Shaping a nanobody against a ribonucleoside-diphosphate reductase

A phenylalanine at the end of a helix marks this site on a ribonucleoside-diphosphate reductase from the Patescibacteria group. Our binder is a nanobody. Structures and outcomes here are all computed, so each verdict rests on a predicted interface and never on an assay.

Target: MQNPIELTRRRLPDERKGFIHRFQIEGGHKGYITVGIYEDGTPGELFIVMSKGGSTLSGLMDTIAVSVSMLLQHGVPLKLLVKKFANTRFEPFGQTSNLCIPEATSISDYIFRWLGMKFLSLEELTEIGVLTKCHQCEKVIVGENTSYTCIACLSH

Starting binder: EVQLQASGGGFVQPGGSLRLSCAASGYLSDLFAVGWFRQAPGKEREFVSAIRIGIRGDTYYADSVKGRFTISRDNSKNTVYLQMNSLRAEDTATYYCAPAVLLSPRSLRRYYAYWGQGTQVTVSS

The two are predicted to dock like this:
């Protein structure tokens, strides 16, 4: 006899607050991230709209967004999703218009870094490898690139 | 592109208070965090305080200013503030505000463009 599995879905209310974030990745790839948040400020839904609709890329991004929304609404922690999907590599990739995420290895890498930087603590971001601590002052620096300068040690 | 400008400095006696302002010329929400930094003549620039922008709002302080300085923001005025209380002579410096999270090498030139002019704080009797 199989044990039943109960999944409790936490739906967002019909009226909700959120963020709309426009991004651009090298090669002219533009899009929008829309994130709906619960009243406690945690994310519960995601939409990804690419400027060029109807493409394979657009369809895959829609599928990712729906899948992430279902995971969040069923209690999967954002930290886990960011850890799993940041650093994925596929085209398009490259330089971005976001100073906080100057390069991305895929649209997925960008989206999950953005979600992490928007919603996760500095401790959580360091734990999952999105941010790196400074060796000198143990304060957080952005990313794993050795070209970054520590928040606390900017004069070095 | 966001540019930050510090203001509100002045002359104050020890034990006094002063509030600095960091006004953004673009959307403050486009930044991860904003930080205050200071530099006294002949000394290296040092971190003072930082605030996360967006939903979290986490704040950070150098040990030398904890309990005396308070960083805050007002999104309606697109401005970050540094309230400095119980000022001491050692707080005398030029204060700068800038993005608190550094970026890849491609972004360093943009980062230094944000520093702008500082605002002088002088604590002396």
């Amino acid at each position: 006899m199989q044990n039943p599995i109960e999944l409790t879905r936490r739906r967002l209310p019909d009226e909700r607050k959120g963020f709309i974030h426009r991004f651009q990745i090298e090669g002219g790839h533009k899009g929008y991230i829309t994130v709906g948040i619960y009243e406690d400020g945690t994310p519960g839904e995601l939409f990804i709209v690419m400027s060029k609709g109807g493409s394979t890329l657009s369809g895959l991004m829609d599928t990712i967004a729906v899948s992430v929304s279902m995971l969040l609404q069923h209690g999967v922690p954002l930290k886990l999703l960011v850890k799993k999907f940041a650093n994925t590599r596929f085209e398009p990739f490259g330089q971005t218009s976001n100073l906080c995420i100057p390069e991305a290895t895929s649209i997925s890498d960008y989206i999950f870094r953005w979600l992490g930087m928007k919603f996760l603590s500095l401790e959580e971001l360091t734990e999952i490898g999105v941010l790196t601590k400074c060796h000198q002052c143990e304060k957080v620096i952005v990313g794993e690139n050795t070209s970054y300068t520590c928040i606390a040690c900017l004069s070095h | 592109e966001v540019q930050l400008q510090a203001s509100g400095g002045g002359f104050v006696q020890p034990g006094g208070s002063l509030r600095l302002s960091c006004a953004a010329s673009g959307y403050l929400s486009d930044l991860f965090a904003v930080g205050w930094f200071r530099q006294a003549p002949g000394k290296e620039r040092e971190f003072v305080s930082a605030i996360r922008i967006g939903i979290r709002g986490d704040t950070y302080y150098a040990d030398s200013v904890k309990g005396r300085f308070t960083i805050s923001r007002d999104n309606s005025k697109n401005t970050v503030y540094l309230q400095m209380n119980s000022l001491r002579a050692e707080d005398t410096a030029t204060y700068y505000c800038a993005p608190a999270v550094l970026l890849s090498p491609r972004s360093l030139r943009r980062y230094y463009a944000y520093w702008g002019q500082g605002t002088q704080v002088t604590v002396s009797s």

Numbering runs sequentially along each chain, and every change is in the binder. The target's phenylalanine, F119, initially meets binder I55 and R56 of CDR2. CDR1 reaches target M117 and L122, while CDR3 reaches L99 and Y148. The starting binder is our first running best.

The first candidate, with L to F at position 103 and Y to N at 111, both in CDR3, shows poorer predicted binding. The new ring settles against target S147 and Y148, which leucine only grazed, but asparagine loses tyrosine's contact with target L154 and the binder moves. That loss may outweigh the gain.

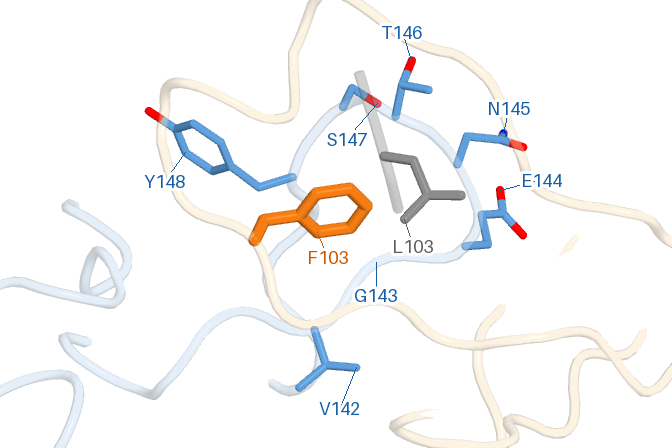
L to F at 103 near target S147 and Y148, with old side chains gray, new ones orange and target residues blue. Each close-up shows one of several predicted models, with close polar atoms joined by dashes; the discussion ignores those that don't recur across predictions.

As long as D to L at position 58 in CDR2 and Y to F at 114 in CDR3 are included, the binder is expected to underperform the running best badly. D58 had no lasting contact, and Y114 lay against target L99. The variant cannot be placed reliably, leaving the cause open.

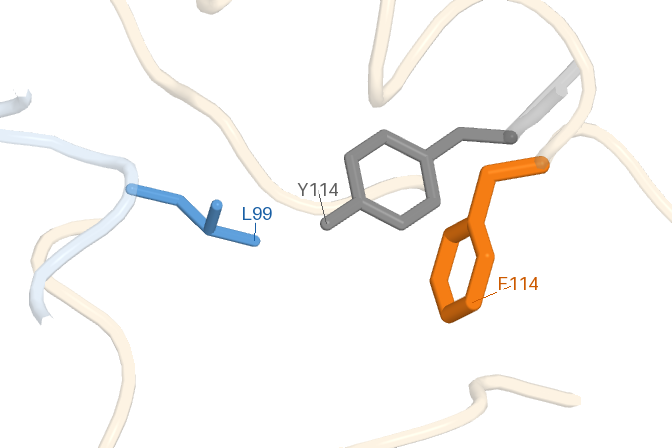
Y to F at 114 beside target L99.

Provided R to G at position 52, R to P at 56, L to I at 102 and P to N at 105 are present, the predicted hold stays about the same. Both arginines' hydrogen bonds to the target backbone disappear. In a shifted pose, however, binder I102 meets target I151, N105 meets Y148, and I55 bonds to K118's backbone. Gains and losses plausibly cancel.

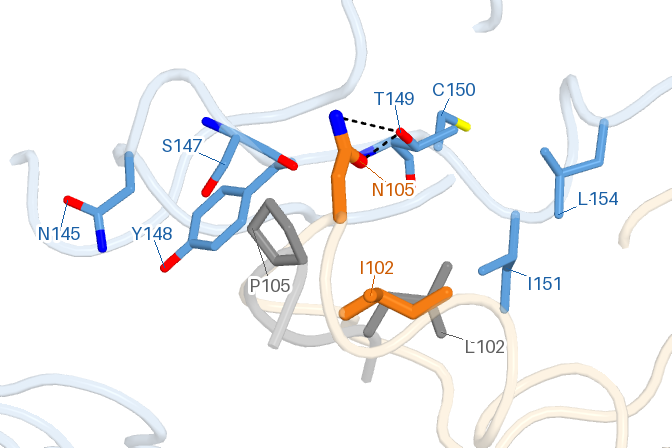
L to I at 102 and P to N at 105 near target Y148 and I151.

Carrying L to V at position 103 and R to V at 110, the binder forms a much weaker predicted interaction than the running best. Both original CDR3 residues only brushed the target, near L99. Such light contacts do not explain the drop, and the new pose is uncertain.

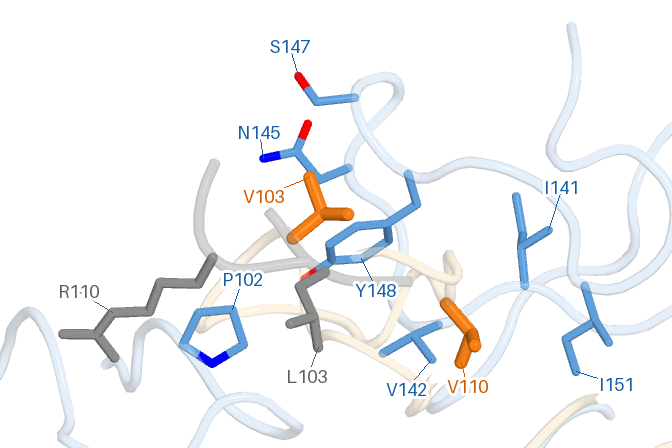
L to V at 103 and R to V at 110 near target V142 and Y148.

The model says L to K at position 31 in CDR1, with V to I at 101 in CDR3, weakens the interface. L31 had no persistent contact, and V101 just reached target I151. Without a trustworthy pose, we cannot blame either change.

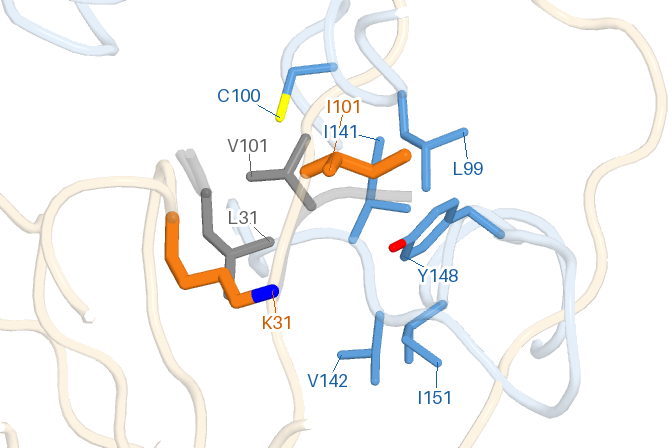
L to K at 31 and V to I at 101, with target L99, C100 and I151.

With D to H at position 30, A to V at 100, L to F at 108 and Y to F at 111, predicted binding trails the running best by far. Of these binder residues, only Y111 had a firm contact, with target L154. No dependable pose emerges to explain the result.

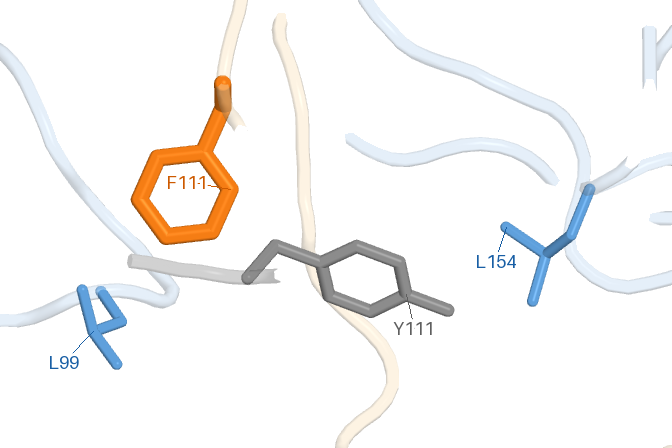
Y to F at 111 with target L99 and L154.

The candidate with I to T at position 55 and L to I at 102 shows poorer modelled binding. I55 lay against target F19, G41 and F119, whereas threonine keeps only F19. Binder I102 makes only glancing contacts as the pose moves. A polar side chain probably suits this aromatic patch poorly.

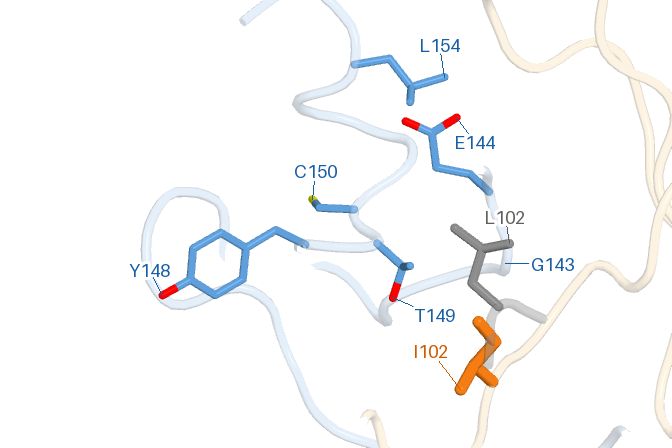
L to I at 102 near target G143 and Y148.

As long as L to P at position 102 and L to V at 108 are included, the binder is predicted to outbind the running best. Leucine 102 skimmed target V142, Y148 and T149, but proline nestles against M117 and L131. The binder repositions, and its L103 gains a backbone hydrogen bond with target T132. V108 makes little contact, so proline's restraint of the loop is the likelier cause. This becomes the running best.

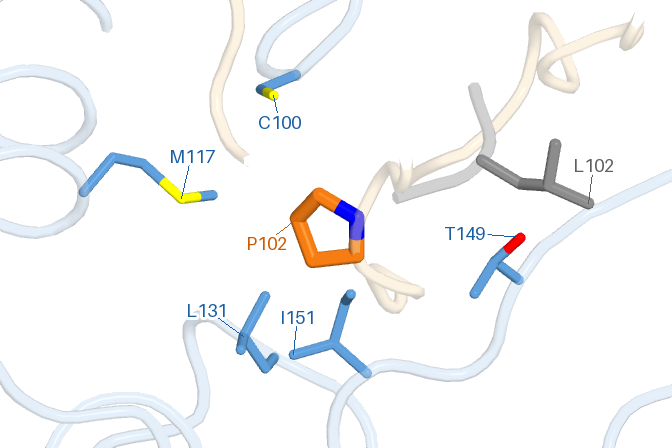
L to P at 102 near target M117 and L131.

Provided A to V at position 50 and R to W at 56, both in CDR2, are present, the predicted hold loosens. Position 50 still has no stable contact. Tryptophan keeps arginine's contacts with target F119, L120 and S121 and adds a hydrogen bond to L120's backbone, while binder I55 leaves target G41. These contacts do not readily explain the decline.

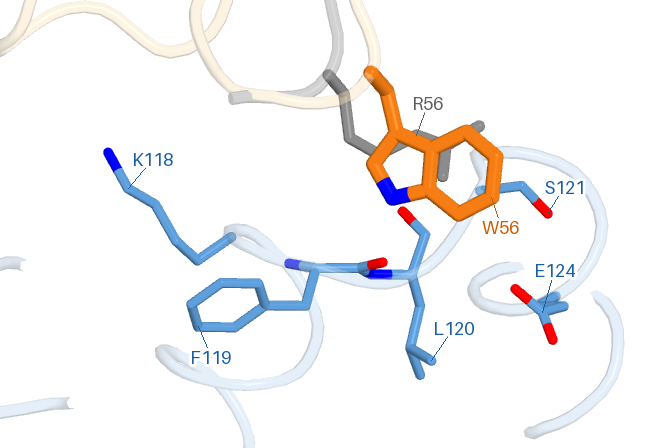
R to W at 56 beside target F119, L120 and S121.

Carrying V to I at position 101, L to W at 103, R to M at 106 and Y to N at 112, the binder forms a far weaker modelled interaction. I101 eases away from target L99 and C100, and W103 loses the backbone bond to T132. Methionine cannot keep arginine's hydrogen bond to target N87 or its salt bridge to D109. Position 112 stays marginal. Several losses probably add up.

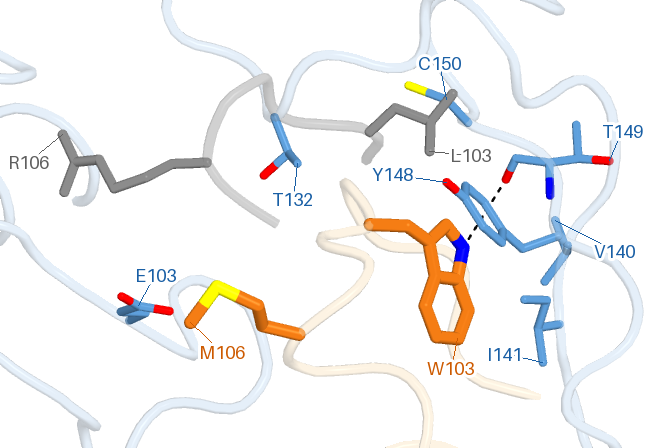
L to W at 103 and R to M at 106 near target E103, T132 and Y148.

The model says A to I at position 100, with V to Y at 101, strengthens the interface. Isoleucine rests firmly against target I151, which alanine scarcely reached. Tyrosine keeps target L99 but gives up C100, and binder F32 gains target L125. Fuller hydrophobic contact may be the reason, although valine at 100 appeared in a losing candidate. Both changes join the running best.

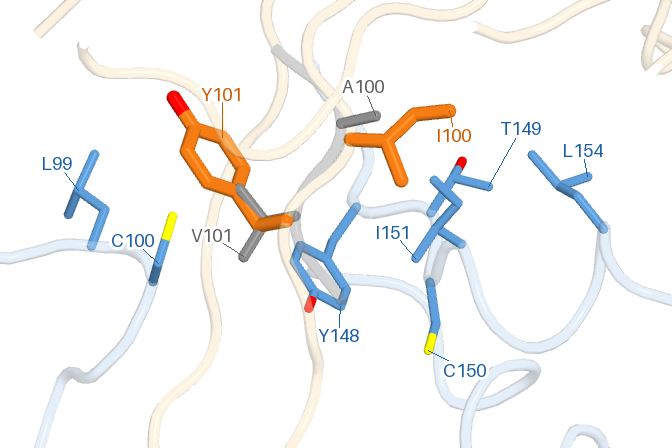
A to I at 100 and V to Y at 101 near target L99 and I151.

With I to V at position 55, L to M at 103, S to W at 104 and P to Y at 105, predicted binding surpasses the running best. V55 retains target F19 and F119 and bonds to K118's backbone. Flexible M103 keeps the T132 bonds and extends over target I141, V142 and G143. Where serine hardly made contact, W104 lies against target I101, R113, M117, V130 and L131 and hydrogen-bonds to C100's backbone. Y105, unlike proline, has a backbone NH, and it pairs with target V130. No change is isolated, and all four carry forward.

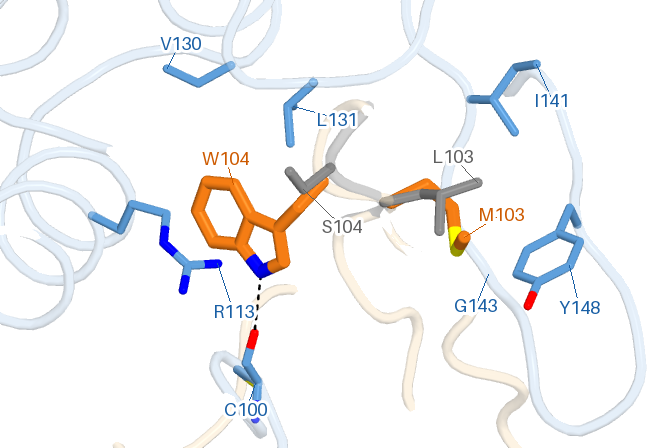
L to M at 103 and S to W at 104 among target R113, L131 and I141.

The candidate with V to W at position 55 and P to A at 99 shows far poorer predicted binding. Tryptophan reaches target I37 and G41 but loses the K118 backbone bond, and binder R56 slips off target F119. Position 99 stays peripheral. The bulky ring may displace CDR2, or removing proline may relax CDR3.

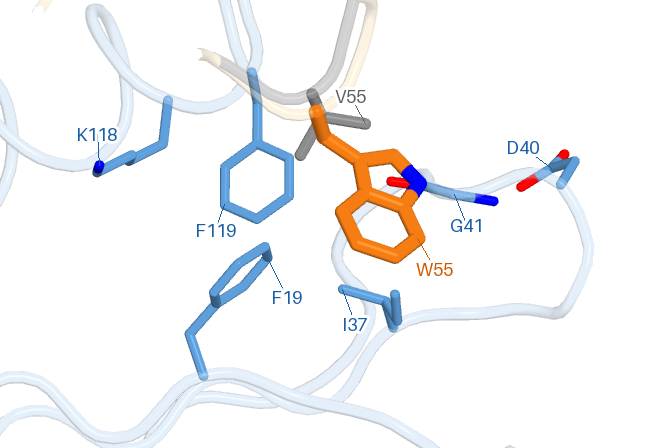
V to W at 55 among target F19, I37 and F119.

As long as F to Y at position 32 and Y to L at 105 are included, the binder is expected to underperform the running best. Y32 keeps target M117 but loses L122 and L125, perhaps because its hydroxyl suits those leucines poorly. Binder L105 preserves the backbone bond to target V130, though bonds to K118 and L99 disappear elsewhere.

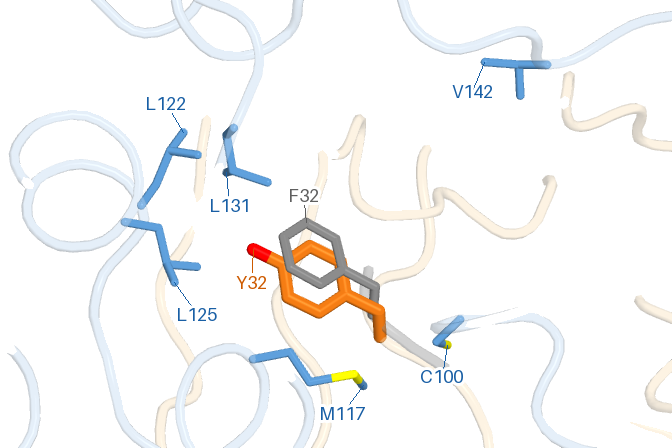
F to Y at 32 near target M117, L122 and L125.

Provided P to V at position 102 and M to L at 103 are present, the predicted hold loosens. Valine trades target C100 for L131. Leucine gains a backbone bond with target I141 but loses methionine's packing along I141 to G143, and the K118 and L99 bonds vanish. Lost rigidity and shorter reach could both contribute.

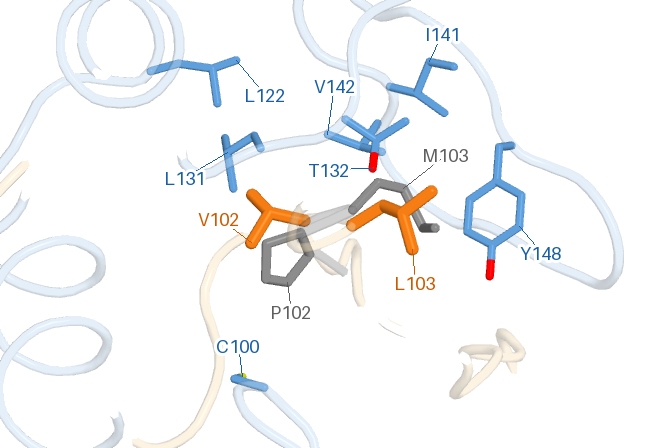
P to V at 102 and M to L at 103 near target L131, I141 and V142.

The overall best comes from the twelfth candidate and carries V55, I100, Y101, P102, M103, W104, Y105 and V108. Its interface is confidently modelled, with predicted binding far better than at the start.

Final binder: EVQLQASGGGFVQPGGSLRLSCAASGYLSDLFAVGWFRQAPGKEREFVSAIRIGVRGDTYYADSVKGRFTISRDNSKNTVYLQMNSLRAEDTATYYCAPIYPMWYRSVRRYYAYWGQGTQVTVSS

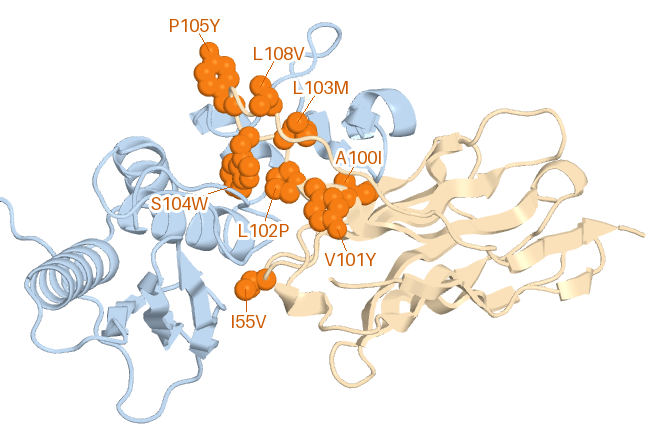
The final complex, target pale blue and binder pale orange, with changed side chains as orange spheres.

The predictions favor a CDR3 that combines hydrophobic packing with backbone hydrogen bonds. That means isoleucine at binder position 100 against target I151, tyrosine at 101 against L99, rigid proline at 102, flexible methionine at 103 along I141 to G143, and tryptophan at 104 against M117 and L131. The backbone of positions 103 to 105 should bond to target T132 and V130. Outside CDR3, they favor phenylalanine at 32 against the target's leucines and a modest aliphatic side chain at 55 beside F119. They disfavor polar or bulky residues at 55, a hydroxyl at 32, and aromatic rings at 103, though each was tried only alongside other changes.